# Antibody variants against a bacterial cytosolic protein

The target, a bacterial cytosolic protein or one domain of it: MMSGTHKHRKNIVNRLARIEGHVRAVKQMAQEDRDCGDLLIQLAAIRSALDNCGKLILKDHLEGCVMEAVRNSDEAVVVKLNEAIDKYIK

The starting antibody Fv, numbered sequentially along each chain: VH: QITLKESGPTLVKPTQTLTLTCTFSGFSLSDLGVILSWIRQPPGKALEWLASINFVDLTYNNPSLKSRLTVTKDTSKNQVVLTMTNMDPVDTATYYCARGYEKGYDFGGFDIWGQGTLVTVSS VL: DIQMTQSPSSLSTSVGDRVTITCRASQDIDNQLAWYQQKPGKAPKLLIYAASTLQSGVASRFSGSGSGTDFTFTISSLQPEDVATYFCQQGYEEPLTFGQGTKLEIK

Predicted starting complex, target first:
Amino acid sequence: MMSGTHKHRKNIVNRLARIEGHVRAVKQMAQEDRDCGDLLIQLAAIRSALDNCGKLILKDHLEGCVMEAVRNSDEAVVVKLNEAIDKYIK
Amino acid sequence: QITLKESGPTLVKPTQTLTLTCTFSGFSLSDLGVILSWIRQPPGKALEWLASINFVDLTYNNPSLKSRLTVTKDTSKNQVVLTMTNMDPVDTATYYCARGYEKGYDFGGFDIWGQGTLVTVSS
Amino acid sequence: DIQMTQSPSSLSTSVGDRVTITCRASQDIDNQLAWYQQKPGKAPKLLIYAASTLQSGVASRFSGSGSGTDFTFTISSLQPEDVATYFCQQGYEEPLTFGQGTKLEIK
Repeated sequence: MMSGTHKHRKNIVNRLARIEGHVRAVKQMAQEDRDCGDLLIQLAAIRSALDNCGKLILKDHLEGCVMEAVRNSDEAVVVKLNEAIDKYIK
Repeated sequence: QITLKESGPTLVKPTQTLTLTCTFSGFSLSDLGVILSWIRQPPGKALEWLASINFVDLTYNNPSLKSRLTVTKDTSKNQVVLTMTNMDPVDTATYYCARGYEKGYDFGGFDIWGQGTLVTVSS
Repeated sequence: DIQMTQSPSSLSTSVGDRVTITCRASQDIDNQLAWYQQKPGKAPKLLIYAASTLQSGVASRFSGSGSGTDFTFTISSLQPEDVATYFCQQGYEEPLTFGQGTKLEIK
């Protein structure tokens, strides 16, 4: 039965799986004494992937919290959460 | 100058295996975020993504094609090869190779396309 | 799989008119949407990615907007060279999928 509260869950899991494989590939590059610049480029790509994955996790969580606050008639929480989203994710 | 060009047979018979080669220049498959993909377009129909290979050599295939697809690369020749088994007349389409980019796994579209090659599957 | 539904399927209008094409995703795809132009016998050309970012070298009369499930592509003032089929494409999850296209013609 689908709850409807975590609409990005599959994508988040897939992104984490890709990050895992990417880290494994960079570990192999390091074991093979690949160029330092190449390793740093790969690490930067992994960091960007983690950042984007984290943004989706946060968005998914905050959307759930906002819907619950609306149902409980706590509209001040909705305003606060929207402000936090704007400041954090921009 | 960045270019991509598809090559291979234009006519195949049902059940045969299709092998298409994408020859590219002006970039490396190891460049950060690069994805090279195969995409086809049946006459008068929507584009269909087939398979990709990315800058760390991970490959992705469209699951609707039931593992009929293999994508490999030859770095020394600047080539990516698509192999598609058990061809059928419904596979008649223009086949494109296309380059795209990911940043943090967010896809930025296919910015460079080859001219495409029409492959006809008939008896 | 994520289905991409374009509207309208075809459109005939005059030079100088504003053109609007919509694309709807069957689920939330964040902003992972691209727009392409395809002229007969030619490969697609990327116009817009990330829903609203104009590709380098693309004319400023083209624009895109939207997020989530509903996306809009606009040509602010139609030019004769814009006669083509336009496709949206989601890049959110595999299999990557394309809209059926909108054929744009000049009256």

All structures and binding changes here are computed by a model that predicts and rates each variant's interface, and none is measured.

## Light Tyr92Thr

Light Tyr92, in CDR-L3, rests against target His8 and Asn11 and hydrogen-bonds to both, reaching Asn11 through its backbone. What happens with threonine in its place?

Computed binding goes down, so the start remains the working design. The threonine cannot be placed reliably, which leaves the loss of the ring's contacts as only a possible cause.

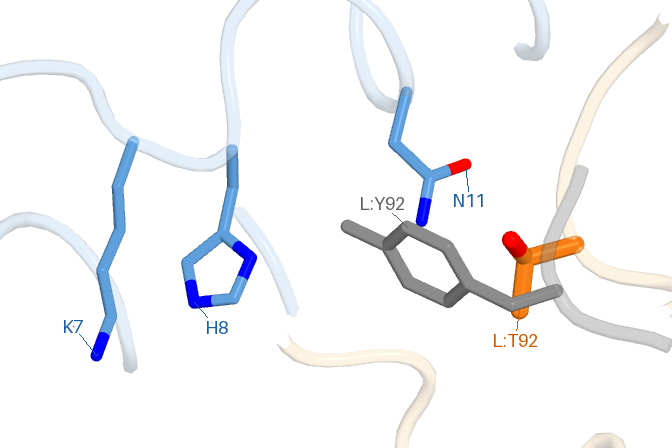
Light Tyr92Thr, with the old side chain in gray, the new one in orange, and target Lys7, His8 and Asn11 in blue. Dashes in these pictures mark polar contacts in a single prediction; the discussion ignores those that don't recur across predictions.

## Light Glu93Asp

Next door, light Glu93 only grazes target Lys10. Does shortening it to aspartate matter?

Computed binding holds about level, and the mutation is set aside. Asp93 forms a salt bridge with target Lys10, but a charge pair that competes with water may be worth little.

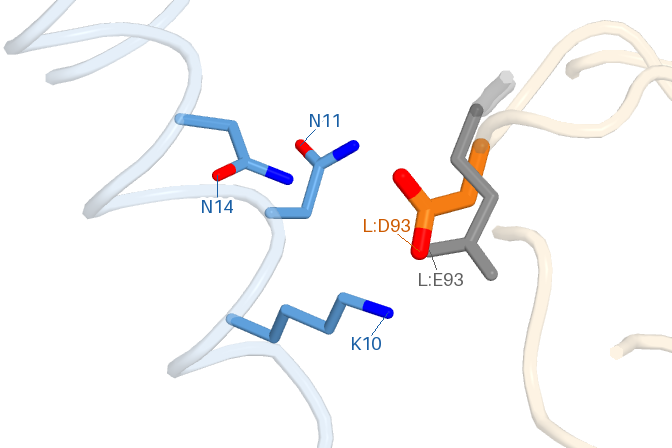
Light Glu93Asp beside target Lys10, Asn11 and Asn14.

## Heavy Leu58Gln

Heavy Leu58, in CDR-H2, has no lasting contact with the target. What does a polar glutamine do here?

Computed binding goes up, and Gln58 enters the working design. It brushes target Arg18, while heavy Tyr60 loses its hydrogen bond to that arginine. These contacts do not explain the gain.

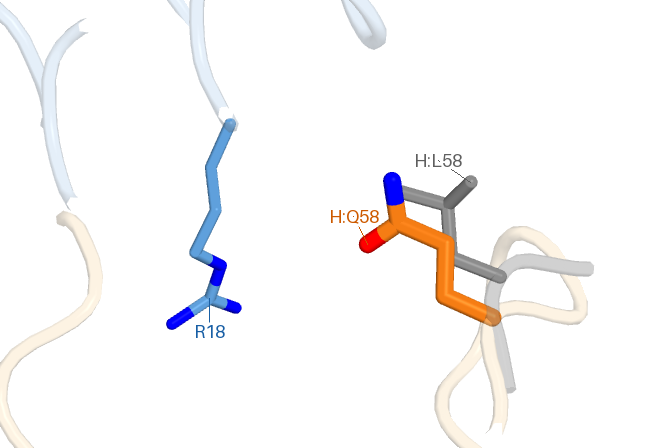
Heavy Leu58Gln near target Arg18.

## Heavy Tyr105Gly and light Glu93Asp

Heavy Tyr105, in CDR-H3, lies against target Arg18, Ile19 and Ala49 and hydrogen-bonds to His22 and the Arg18 backbone. Light Glu93 now has a salt bridge to target Lys10. What follows when they become glycine and aspartate, respectively?

Up goes computed binding, and both mutations are kept. Heavy Gly105 makes a backbone hydrogen bond to target Arg18, while light Asp93 touches target Lys10 and hydrogen-bonds to Asn11. Heavy Val56 gains packing against target Gly21 and Ala25, and heavy Gln58 bonds to the backbone of target Ala17, although heavy Leu32, Lys103 and Gly104 give up some contact.

Removing the ring may let CDR-H2 settle against the target's helix. Glycine is the likelier contributor, since the aspartate did little earlier, but it is not tested alone.

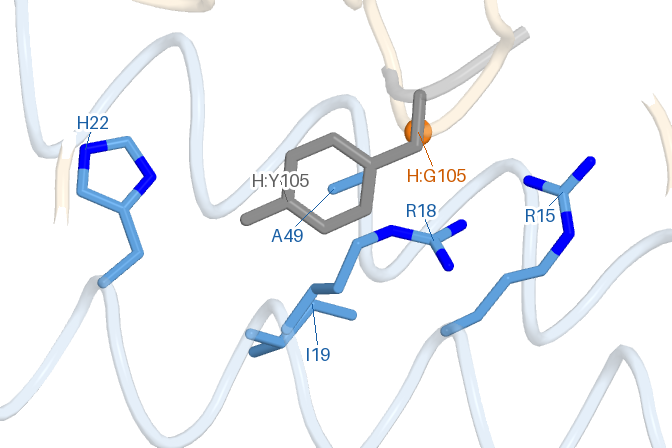
Heavy Tyr105Gly among target Arg15, Arg18, Ile19, His22 and Ala49.

## Light Tyr92Ser

Light Tyr92 still hydrogen-bonds to target His8 and Asn11 and leans on the latter. How does serine compare?

Computed binding scarcely moves, and tyrosine stays. Ser92 hydrogen-bonds to target Asn11 and makes backbone bonds to both Asn11 and Arg15. These polar contacts may make up for the ring. Threonine also has a hydroxyl, so its poorer result could reflect its branching or the earlier design it sat in.

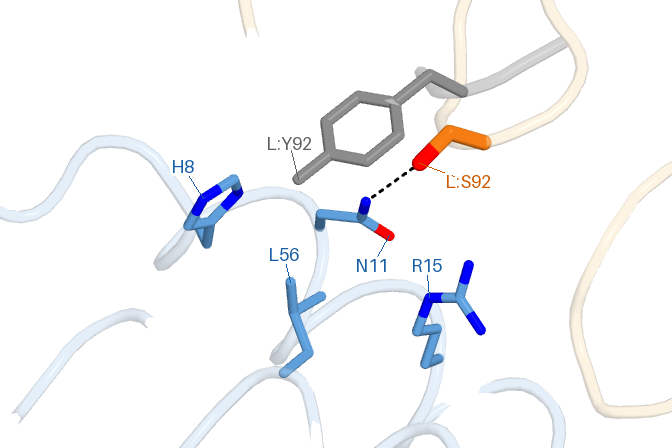
Light Tyr92Ser with target His8, Asn11, Arg15 and Leu56.

## Light Asp30Leu

In the working design, light Asp30 of CDR-L1 makes only glancing contact with target Lys59. What comes of trading its charge for leucine?

Computed binding goes up, so Leu30 is carried forward. It nestles against target His8 and Leu56, and light Tyr92 regains its packing on that histidine. A nonpolar side chain probably suits this patch well enough to outweigh a salt bridge lost between light Asp28 and target Lys59.

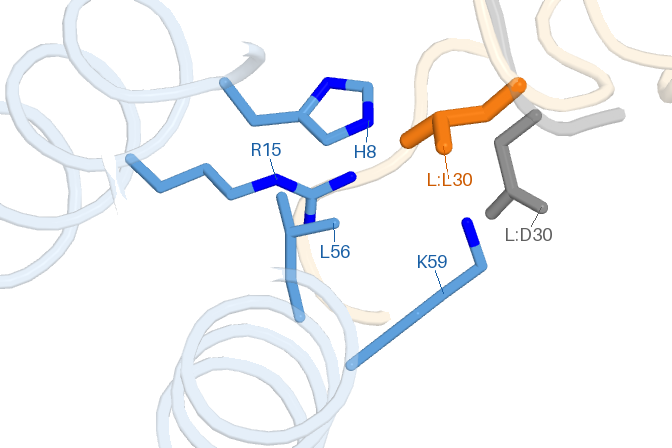
Light Asp30Leu with target His8, Arg15, Leu56 and Lys59.

## Heavy Tyr60Ala

Heavy Tyr60, in CDR-H2, just reaches target Arg18. What if it is trimmed to alanine?

Computed binding is much the same, and the working design stands. Ala60 has no stable contact with the target, suggesting that the ring was contributing little.

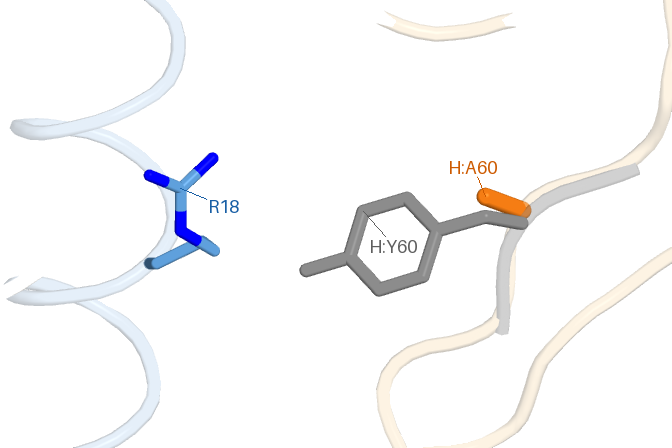
Heavy Tyr60Ala near target Arg18.

## Heavy Gln58Asn and Gly105Leu

Heavy Gln58 hydrogen-bonds to the backbone of target Ala17, and heavy Gly105 has its backbone bond to target Arg18. How does a variant fare with asparagine at 58 and leucine at 105?

Computed binding goes down sharply, and neither mutation is kept. The shorter Asn58 loses touch with the target, while Leu105 presses against target Arg15, Arg18, Ile19 and Ala49. Arg18 also gains a hydrogen bond from heavy Tyr60 and a salt bridge from light Glu94. Bulk at 105, lost reach at 58, or both could be responsible.

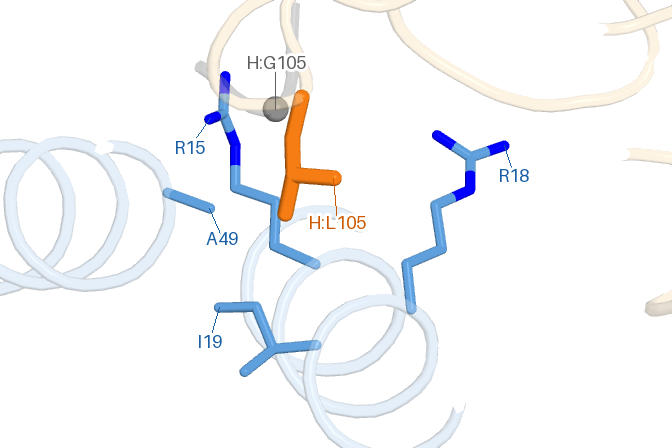
Heavy Gly105Leu among target Arg15, Arg18, Ile19 and Ala49.

## Heavy Asp57Gly

Heavy Asp57, in CDR-H2, makes no persistent contact with the target. Does a flexible, uncharged glycine make a difference?

Computed binding stays essentially flat, and aspartate remains. Gly57 does not engage the target either, so this side chain seems to matter little at the interface.

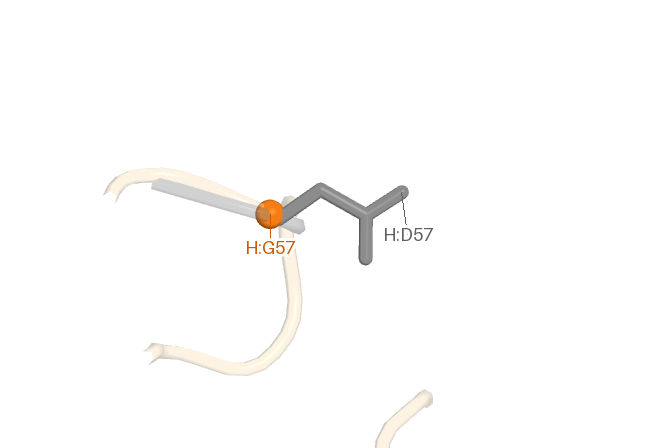
Heavy Asp57Gly, with no target residue close enough to draw.

## Heavy Tyr60Trp

Heavy Tyr60 still skims target Arg18. What does the broader ring of tryptophan bring?

There is no real change in computed binding, so tyrosine is retained. Trp60 does pack against the arginine, but with alanine, tyrosine and tryptophan faring alike, this contact appears dispensable.

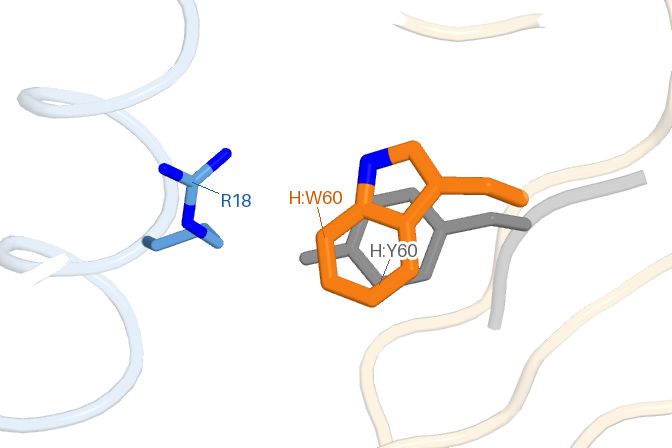
Heavy Tyr60Trp beside target Arg18.

## Heavy Asn54Ser

Heavy Asn54 is another CDR-H2 residue without a regular partner on the target. What happens when it shrinks to serine?

Computed binding holds steady, and the mutation is left out. Ser54 finds no partner either, and presumably the loop accepts either small polar residue.

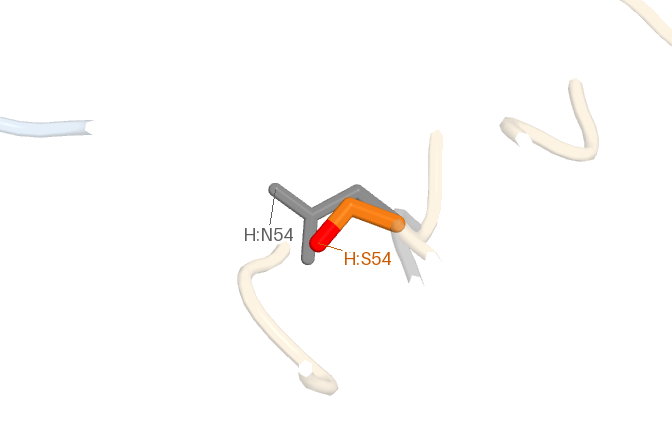
Heavy Asn54Ser, with no target residue near enough to show.

## Heavy Leu32Ile

Heavy Leu32, in CDR-H1, sits against target Ala45. Does moving its branch point, to give isoleucine, change the picture?

Computed binding is about unchanged, and leucine keeps its place. Ile32 spreads across target Ile41, Gln42 and Ala45, yet the two isomers seem to cover this largely nonpolar spot equally well.

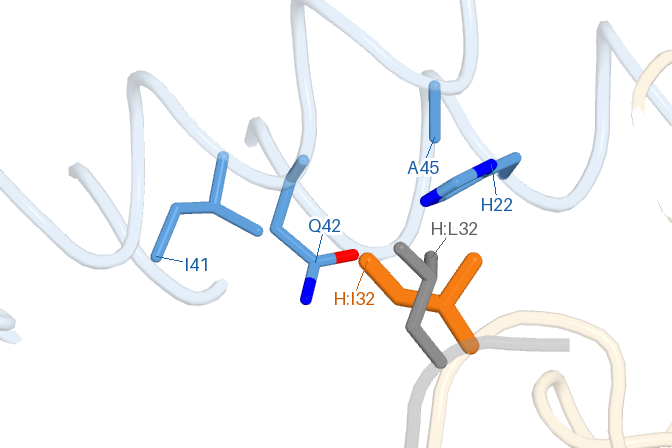
Heavy Leu32Ile with target His22, Ile41, Gln42 and Ala45.

## Heavy Gly105Leu and light Leu30Asp

Heavy Gly105 bonds through its backbone to target Arg18, and light Leu30 covers target His8 and Leu56. What results from leucine at heavy 105 together with aspartate at light 30?

Computed binding goes far down, and both are discarded. Heavy Leu105 again meets target Arg15, Arg18, Ile19 and Ala49, while heavy Gln58 loses its bond to target Ala17. Light Asp30 exchanges leucine's packing for a salt bridge to target Lys59.

The aspartate undoes an earlier gain, so it probably bears part of the cost. Still, both steep losses share heavy Leu105, suggesting that bulk there disturbs how the loops sit.

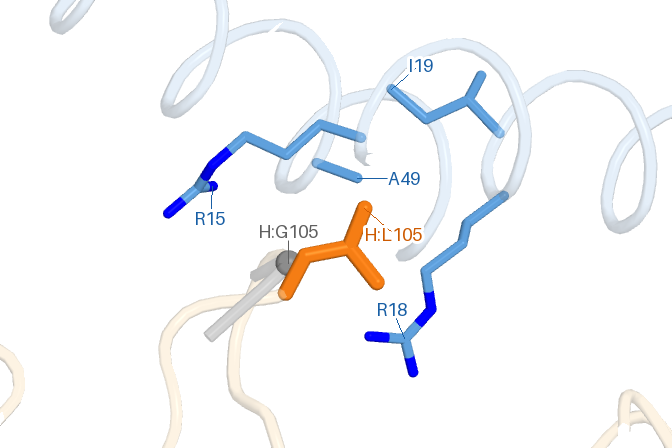
Heavy Gly105Leu with target Arg15, Arg18, Ile19 and Ala49.

## Light Tyr92Ala

Light Tyr92 both packs against and hydrogen-bonds to target His8 and Asn11. How does alanine do in its place?

Down goes computed binding, so tyrosine stays. Ala92 hardly reaches target Asn11, and light Asp93 loses its hydrogen bond to that residue. New contacts from light Asp28 and Leu30 to target Lys59 do not compensate. Alanine likely falls short because it offers neither tyrosine's ring nor serine's hydroxyl.

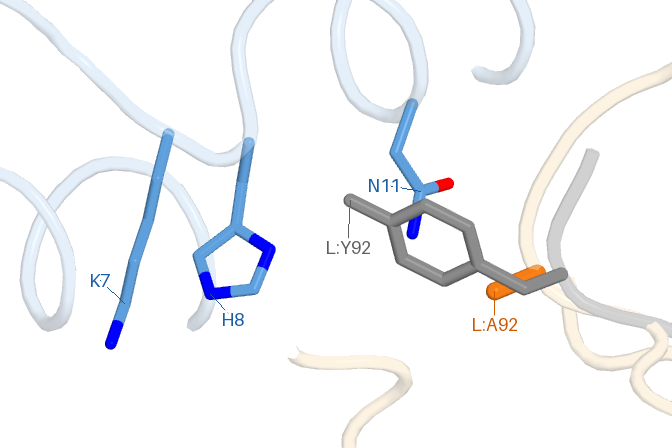
Light Tyr92Ala beside target Lys7, His8 and Asn11.

## Heavy Leu32Ile and Phe55Asn

Heavy Leu32 touches target Ala45, and heavy Phe55, in CDR-H2, lies against target His22. What happens with isoleucine at 32 and asparagine at 55?

Computed binding goes down, and the pair is dropped. Ile32 again spans target Ile41, Gln42 and Ala45, whereas Asn55 leaves His22 and only grazes Gln42. Heavy Gln58 and Tyr60 gain some packing elsewhere. Since isoleucine alone was neutral, the loss probably comes from taking the aromatic ring off target His22.

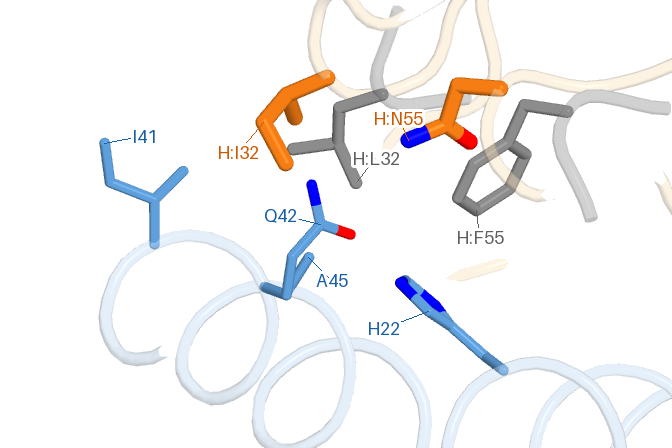
Heavy Leu32Ile and Phe55Asn with target His22, Ile41, Gln42 and Ala45.

## What the target asks of a binder

The best design carries heavy Leu58Gln and Tyr105Gly with light Asp30Leu and Glu93Asp. Its computed binding is far above the start's, and its interface is predicted with moderate confidence.

Its sequence: VH: QITLKESGPTLVKPTQTLTLTCTFSGFSLSDLGVILSWIRQPPGKALEWLASINFVDQTYNNPSLKSRLTVTKDTSKNQVVLTMTNMDPVDTATYYCARGYEKGGDFGGFDIWGQGTLVTVSS VL: DIQMTQSPSSLSTSVGDRVTITCRASQDILNQLAWYQQKPGKAPKLLIYAASTLQSGVASRFSGSGSGTDFTFTISSLQPEDVATYFCQQGYDEPLTFGQGTKLEIK

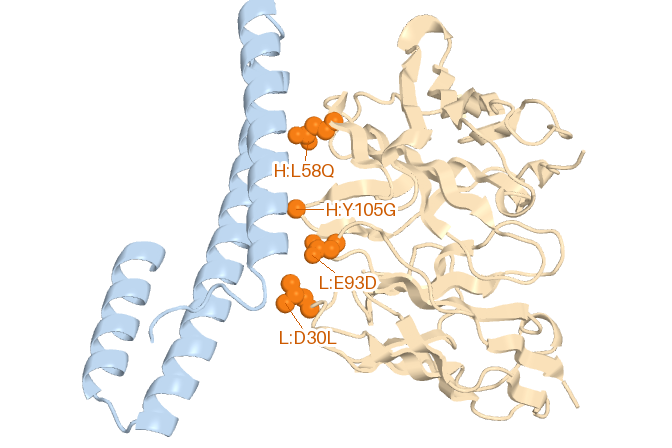
The whole final complex, with the target in pale blue, the binder in pale orange, and side chains that differ from the start as orange spheres.

In CDR-H3, the predictions favor glycine at heavy 105, making a backbone bond to target Arg18. Around it, heavy Glu102 and Asp106 form salt bridges with target Arg18 and Arg15, and heavy Gly104 bonds to target Asn52, though no variant tests these three. In CDR-H2, they favor an aromatic ring at heavy 55 against target His22 and a glutamine at heavy 58 that reaches the backbone of target Ala17, with the untested heavy Val56 packed alongside. Either leucine or isoleucine serves at heavy 32.

On the light chain, the predictions prefer nonpolar leucine at 30, against target His8 and Leu56. Light 92 does best engaging target Asn11, as tyrosine and serine both do, while either acidic residue seems acceptable at light 93.

The changes tried at heavy 54, 57 and 60 make little predicted difference. The choices to avoid are aspartate at light 30, alanine or threonine at light 92 and, judging from paired mutations, bulk at heavy 105 or loss of the ring at heavy 55.